Designing a minibinder against minor tail protein Z

The target surface covered by this binder is the exposed edge of a β-strand and the largely hydrophobic faces of the helices beside it. The starting design, a 65-residue minibinder, pairs its first strand with that edge and lays its other strands against the helices. All structures and binding effects here, however believable, are computed rather than measured.

Target sequence: MIDIDVRCKGAALVIRTMNETPKNIQKAISMSVNKIALSARTQMAREAAREYFIGVGKARKTISITKKAAINSLKAQITSVGNPNSLAHFKISPKKVQHKGRKNKKIRVQVKRSGGGATLDRAFVMAIGKGDSVGVFERKKETRYPIRKLFGPSVPSMLKNEEIQRELEKSTAEKLNRELNRQLARIVGK

Starting binder: QEELTLEELLLLAQEFLSSDLFKISISVEPYDDDDDDDNDYKFKLTIEVQDPDGGKRKAVFLVKV

A model of the two together, with the target as the first chain:
């Protein structure tokens, strides 16, 4: 969470229309915003992979630039969309389907890279469909056999991490400020 | 000690939920304040984060060039 640090003592900021800003300045701003948006996308994937047992490539595939800045619309959006990840995609032990003996041994799972992980006493690894895909399931001991597939967080949920959000907001703001000053100073002659 | 709390188990055993969404918006808007008679261009940088729970957070920075 980033606190708003605005020094607008006793006066409201007058927001001007974009039409009053010269097109060469708007273009420089749009290029700066889009460059920082690409940087933010990369950082989102890196931060998720740093905190969670997920590959940076898999995290990156959930993240796209869904709006690019342009003249008269100096806004970019970076969006991560994803479902909860199968628990089998994280660090689990054992990974192999347990064919012999119906009694499962304890499954150990690590979702976050920090911490010790957890032991799942009633979980087991089972094949899903054809091929070598597997999932982690838990068995209900009741009459009918509902088994449930277990999941860890989605990439969007990983990004809820307050430390990740704080770093993203700080880094994005610092990079954008620096890039805007560099690009606009050249145009304005500073 | 070796057991998951009920809360942890529910988080791990969640049903298939609809896709989660996390969004960062970066925007730049020109602004004017009449305190200084400078030739600087003044911009308001806004970074807005929307988390999967619908929470929104905003950071605003003022830049003069």
């Amino acid at each position: 969470m980033i606190d708003i640090d605005v020094r607008c003592k006793g006066a409201a900021l007058v927001i001007r229309t974009m039409n009053e800003t010269p097109k060469n300045i708007q273009k420089a701003i749009s290029m700066s915003v889009n460059k920082i948006a690409l940087s933010a996308r990369t950082q989102m994937a890196r931060e998720a992979a740093r905190e969670y047992f997920i590959g940076v490539g898999k995290a990156r595939k959930t993240i796209s630039i869904t709006k690019k800045a342009a003249i008269n619309s100096l806004k970019a959006q970076i969006t991560s969309v994803g479902n909860p990840n199968s628990l089998a995609h994280f660090k689990i032990s054992p990974k192999k389907v347990q064919h012999k003996g119906r009694k499962n041994k304890k499954i150990r799972v690590q979702v976050k890279r920090s911490g010790g992980g957890a032991t799942l006493d009633r979980a087991f690894v089972m094949a899903i469909g054809k091929g070598d895909s597997v999932g982690v399931f838990e068995r209900k001991k009741e009459t009918r056999y509902p088994i449930r597939k277990l999941f860890g967080p989605s990439v969007p949920s990983m990004l809820k991490n307050e430390e990740i959000q704080r770093e993203l907001e700080k880094s994005t703001a610092e990079k954008l400020n620096r890039e805007l000053n560099r690009q606009l100073a050249r145009i304005v002659g500073k | 000690q070796e057991e998951l709390t009920l809360e942890e188990l529910l988080l791990l055993a969640q049903e298939f939920l609809s896709s989660d969404l996390f969004k960062i918006s970066i925007s730049v808007e020109p602004y004017d304040d009449d305190d200084d008679d400078d030739n600087d261009y003044k911009f308001k940088l806004t970074i807005e984060v929307q988390d999967p729970d619908g929470g929104k957070r905003k950071a605003v920075f003022l830049v003069k060039v």

Each mutant is compared with the baseline, the best design so far. Substituted residues belong to the binder, and the partners they touch belong to the target.

Problem: A59, in the binder's third strand, grazes the target's I2. What does A59->M do?

Solution: The modelled interaction is essentially unchanged. Methionine reaches the target's E169, but resting against a charged side chain probably buries little hydrophobic surface.

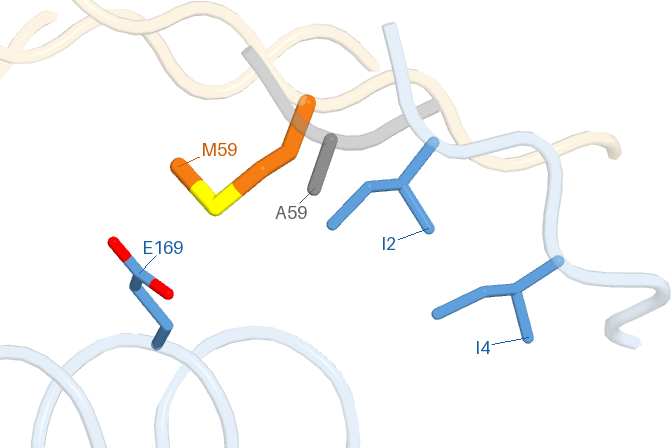
A59->M near target I2, I4 and E169, with the old side chain gray, the new one orange and target residues blue. Throughout, dashed lines are the polar contacts of just the one model drawn; a bond that most other predictions lack is treated as absent in the text.

Problem: In a binder loop, Y31 lies against the target's L13 and I15, while D32 makes a salt bridge with R16 and a backbone hydrogen bond with V14. What follows from Y31->L with D32->L?

Solution: Predicted binding holds steady. Those contacts disappear, D32's replacement leans on the target's T17, and L31 just brushes it. The loop's original contacts seem dispensable.

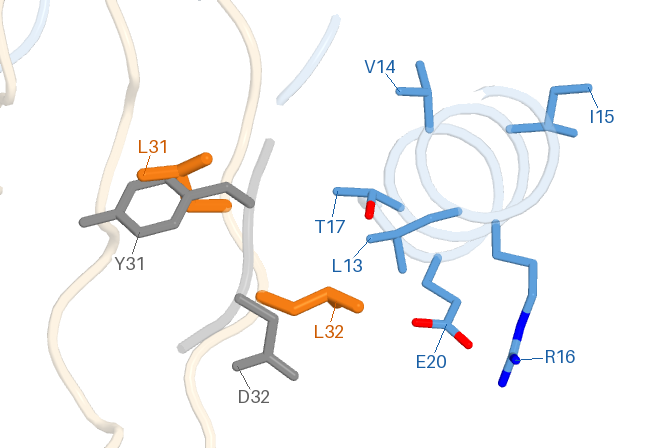
Y31->L and D32->L beside target L13, V14, I15, R16 and T17.

Problem: E2, near the binder's N-terminus, has no lasting partner. How does E2->D fare?

Solution: The computed effect is neutral. Aspartate keeps the charge and only skims the target's Q98 and H99.

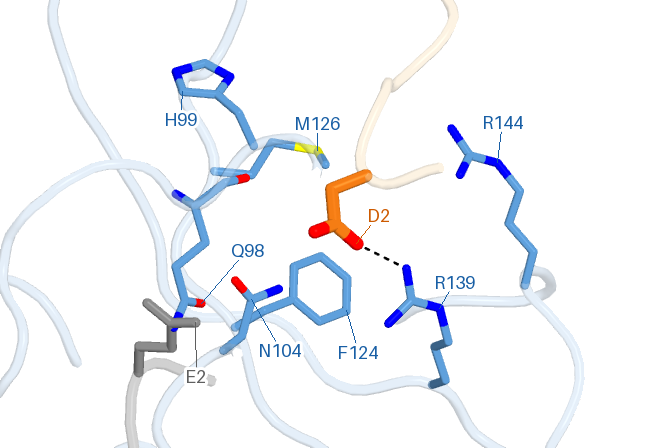
E2->D near target Q98, H99 and R144, with the old binder overlaid on the new pose.

Problem: D32 meets the target's V14 through its backbone and R16 through its side chain. What happens with D32->V alone?

Solution: The modelled interaction stays level. Valine keeps the backbone bond and still rests on R16, so the lost salt bridge apparently contributes little.

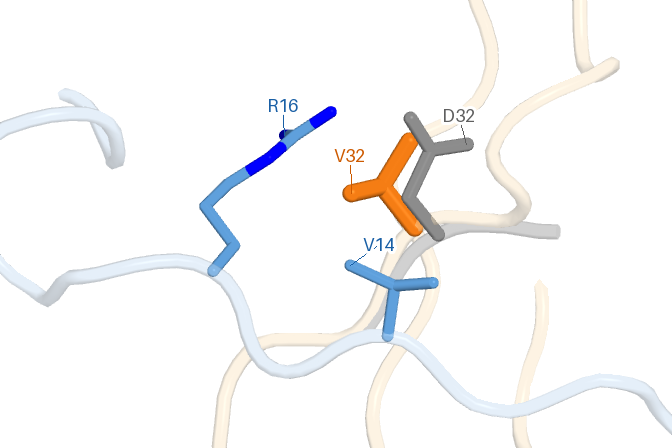
D32->V with target V14 and R16.

Problem: F61, in the third strand, sits against A173 on a target helix. What is the effect of F61->D?

Solution: It is computed to be strongly unfavorable, and the binder has no reliable placement. A likely cause is that a short, charged group replaces a ring covering nonpolar surface. Aspartate is also a poor strand former.

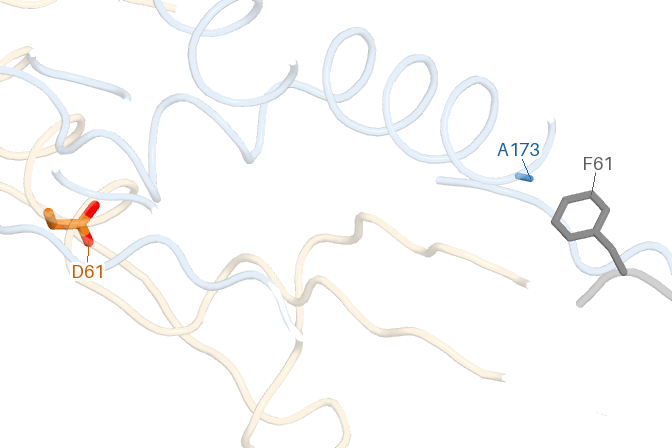
F61->D by target A173, with the mutant overlaid on the earlier pose.

Problem: L12, in the binder's helix, lightly touches the target's F151 and G152. What does L12->S bring?

Solution: The modelled interaction gets stronger, and this mutant becomes the baseline. Serine has no lasting partner, the pose shifts, and the binder's P30 and D32 lose their backbone bonds to the target. The contacts do not explain the gain, though a smaller side chain may let the binder settle differently.

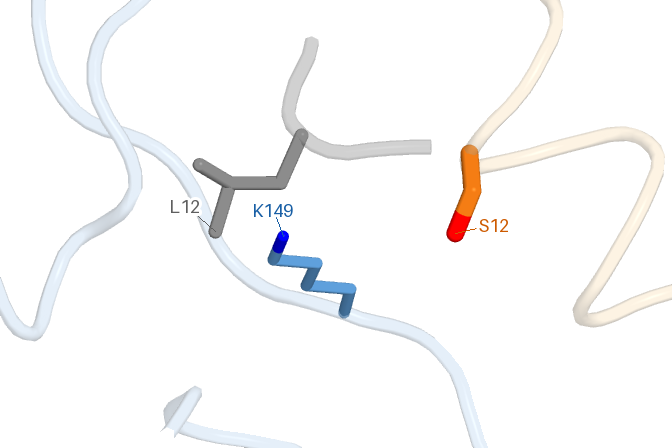
L12->S near target K149, with the old binder overlaid on the new pose.

Problem: I24, in the first strand, nestles against the target's M44, I78 and L168. V49, in the second, touches E169. What comes of I24->L with V49->M?

Solution: The pair is computed to be favorable and joins L12->S in the baseline. L24 keeps M44 and I78, including the backbone bond to I78, while M49 spans Q165, L168 and E169. The binder's R57 and A59 also gain contacts on that helix. Methionine's reach may fill the space between sheet and helix better, but neither substitution can be credited alone.

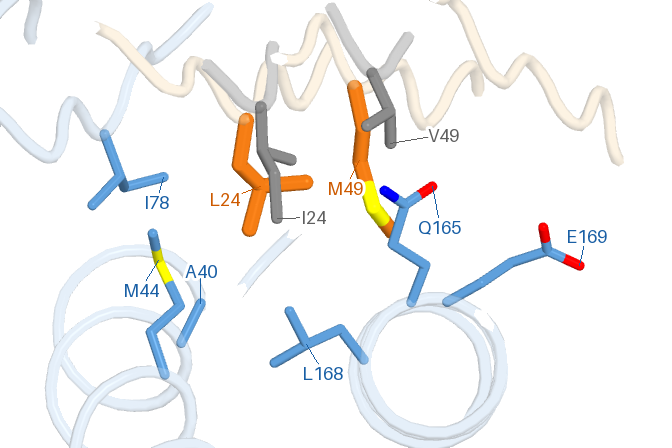
I24->L and V49->M among target M44, I78, Q165, L168 and E169.

Problem: S25, in the first strand, hydrogen-bonds to the target's Q77, and loop residue D34 has no regular partner. How do S25->V and D34->P perform together?

Solution: Predicted binding is about the same. Valine trades the hydrogen bond for packing against K75 and Q77, perhaps an even exchange, and proline makes no lasting contact.

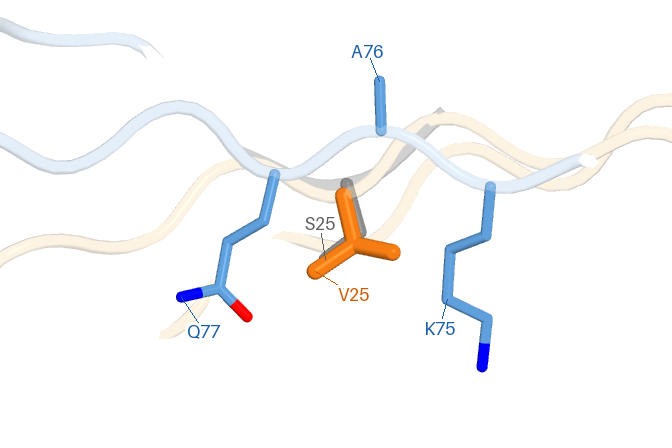
S25->V beside target K75, A76 and Q77.

Problem: The binder's helix now rests E8 on the target's Y145 and I147, while loop residue D40 grazes D5. What results from E8->D with D40->T?

Solution: The modelled interaction hardly moves. The shorter D8 retains only I147 and T40 has no steady partner, suggesting that the lost contacts are peripheral.

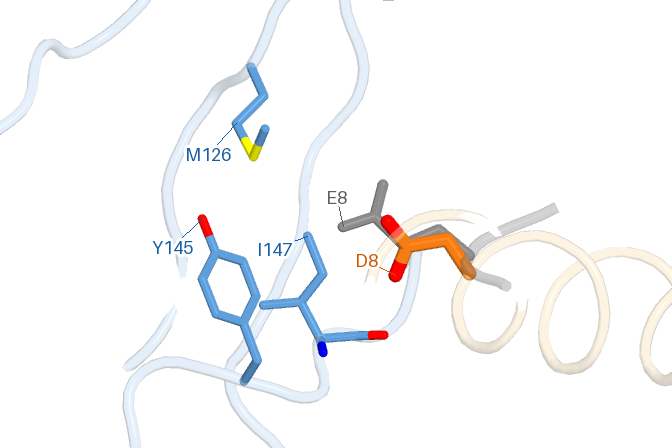
E8->D near target M126, Y145 and I147.

Problem: In this baseline, E2 forms a salt bridge with the target's R144. What does E2->S do?

Solution: It is computed to be neutral, although serine loses the bridge. An ion pair at a chain end is probably too mobile and exposed to add much.

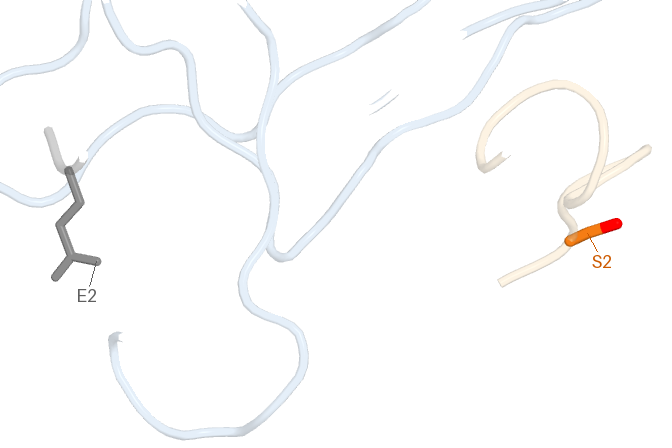
E2->S, with the old binder overlaid on the new pose and no target residue near enough to draw.

Problem: F61 still covers the target's A173. What about F61->Y?

Solution: Predicted binding remains comparable. Tyrosine keeps A173 and adds packing and a hydrogen bond with E169, for no net gain. Set beside F61->D, this suggests that the ring's nonpolar bulk is what counts.

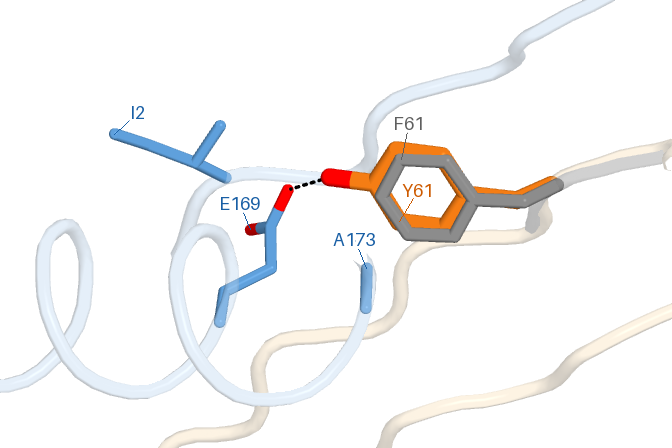
F61->Y with target E169 and A173.

Problem: E8 lies on the target's Y145 and I147. How does E8->D behave by itself?

Solution: The modelled interaction is much as before. Aspartate now only brushes the target's P146, further evidence that this position bears little load.

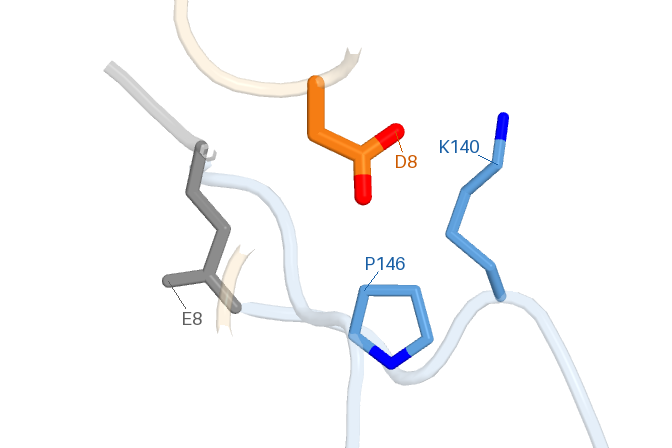
E8->D near target K140 and P146, with the old binder overlaid on the new pose.

Problem: L24 sits against the target's M44 and I78, while K64, in the third strand, has no steady partner. What follows from L24->K with K64->E?

Solution: The modelled interaction gets much weaker, with no dependable pose. Forcing lysine's charge into a hydrophobic site is the likelier cause, although the charge reversal at 64 may contribute.

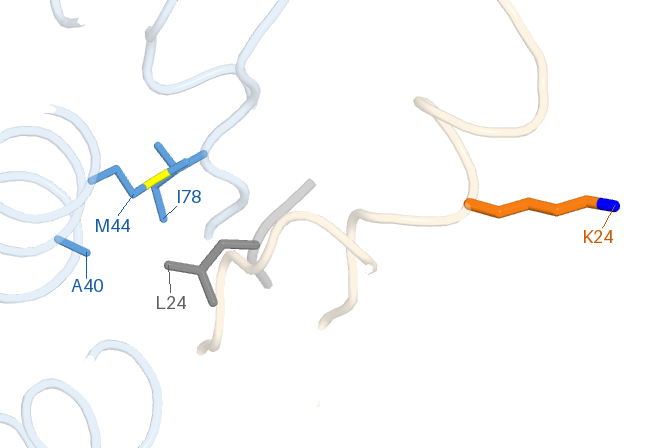
L24->K by target A40, M44 and I78, with the mutant overlaid on the earlier pose.

Problem: L9, in the binder's helix, makes no lasting target contact. What is the effect of L9->I?

Solution: The computed result is a tie. Isoleucine also lacks a steady partner, as might be expected of so similar a side chain.

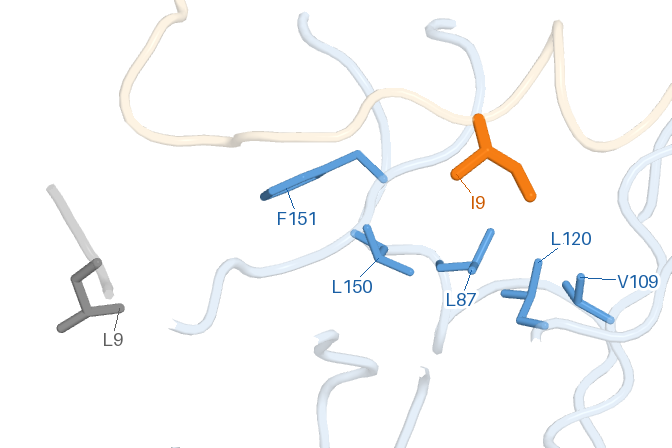
L9->I near target L87, L150 and F151, with the old binder overlaid on the new pose.

Problem: D20, in the first strand, hydrogen-bonds to the target's S154, S157 and G82 backbone, and touches P156. Y41, in the second, covers I15, I25 and V188. How do D20->Q and Y41->I fare?

Solution: Together they leave predicted binding about level. Q20 gives up S157 but keeps G82, S154 and P156, while I41 exchanges I25 for L13. Each seems to preserve enough of the old role.

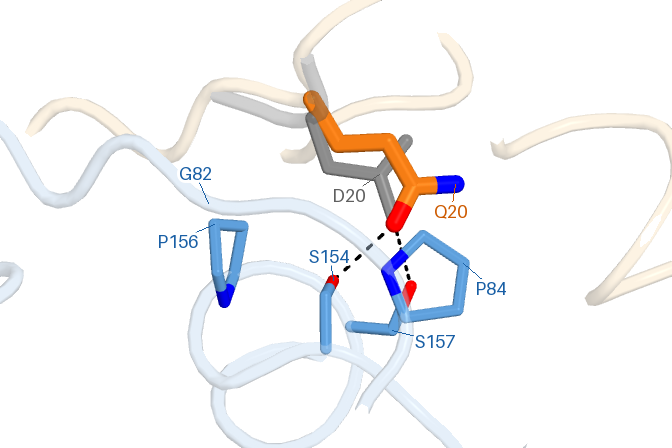
D20->Q beside target G82, S154, P156 and S157.

Problem: E15, in the binder's helix, skims the target's R148, K149 and F151. What does E15->N do?

Solution: The modelled interaction shows no real change. Asparagine has no lasting partner, the pose shifts, and the binder's F16 leaves F151, so this patch appears to contribute little.

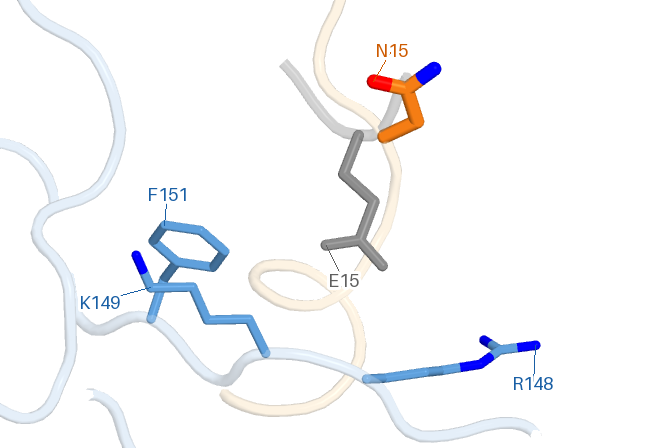
E15->N near target R148, K149 and F151.

Problem: D40 grazes the target's D5, and A59 now touches E169. What comes of D40->Q with A59->Y?

Solution: The pair is computed to be neutral. Q40 has no steady partner, and tyrosine rests on E169 as alanine does. As with methionine, extra bulk at 59 seems to add little.

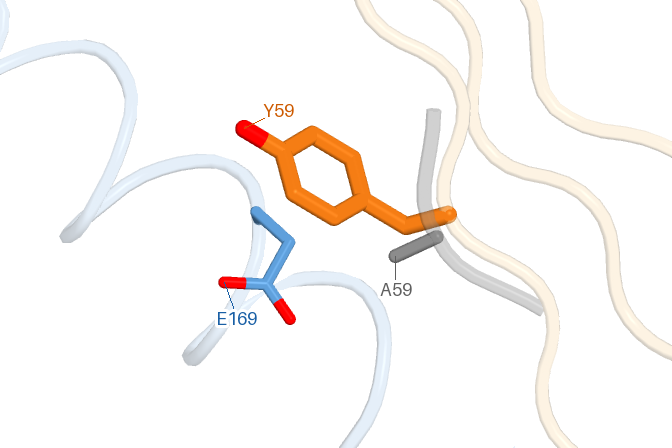
A59->Y with target E169.

The best design carries L12->S, I24->L and V49->M, and its modelled interaction is much stronger than that of the starting binder.

Final binder: QEELTLEELLLSAQEFLSSDLFKLSISVEPYDDDDDDDNDYKFKLTIEMQDPDGGKRKAVFLVKV

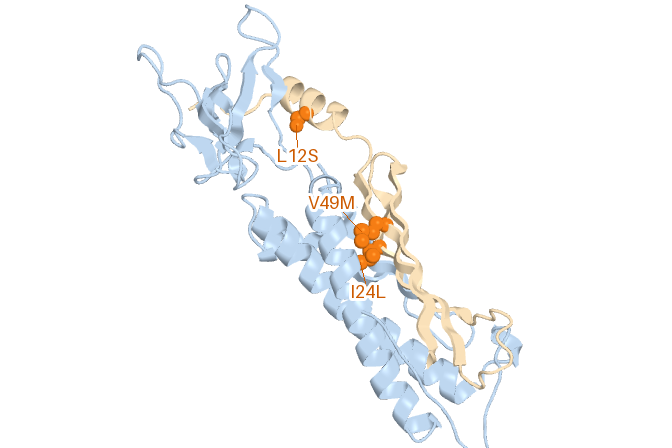
The final complex, with the target pale blue, the binder pale orange and the changed side chains as orange spheres.

For this target, the predictions favor a binder strand whose backbone pairs with the target's G82, S80, I78, A76 and L74, through binder positions 20, 22, 24, 26 and 28. From that strand, hydrophobic F22, L24, I26 and V28 reach target residues such as M44, I78, V33 and I29. The binder's F43, L45, I47 and M49 extend the nonpolar cover along the target helices from L184 to Q165. Of these side chains, only those at 24 and 49 are probed, with leucine and methionine favored as a pair.

The predictions also favor an aromatic ring at binder position 61, over the target's A173, and serine over leucine at 12. They argue against aspartate at 61 and probably against a buried charge at 24. Salt bridges from binder positions 2 and 32, and added bulk at 59, make little computed difference.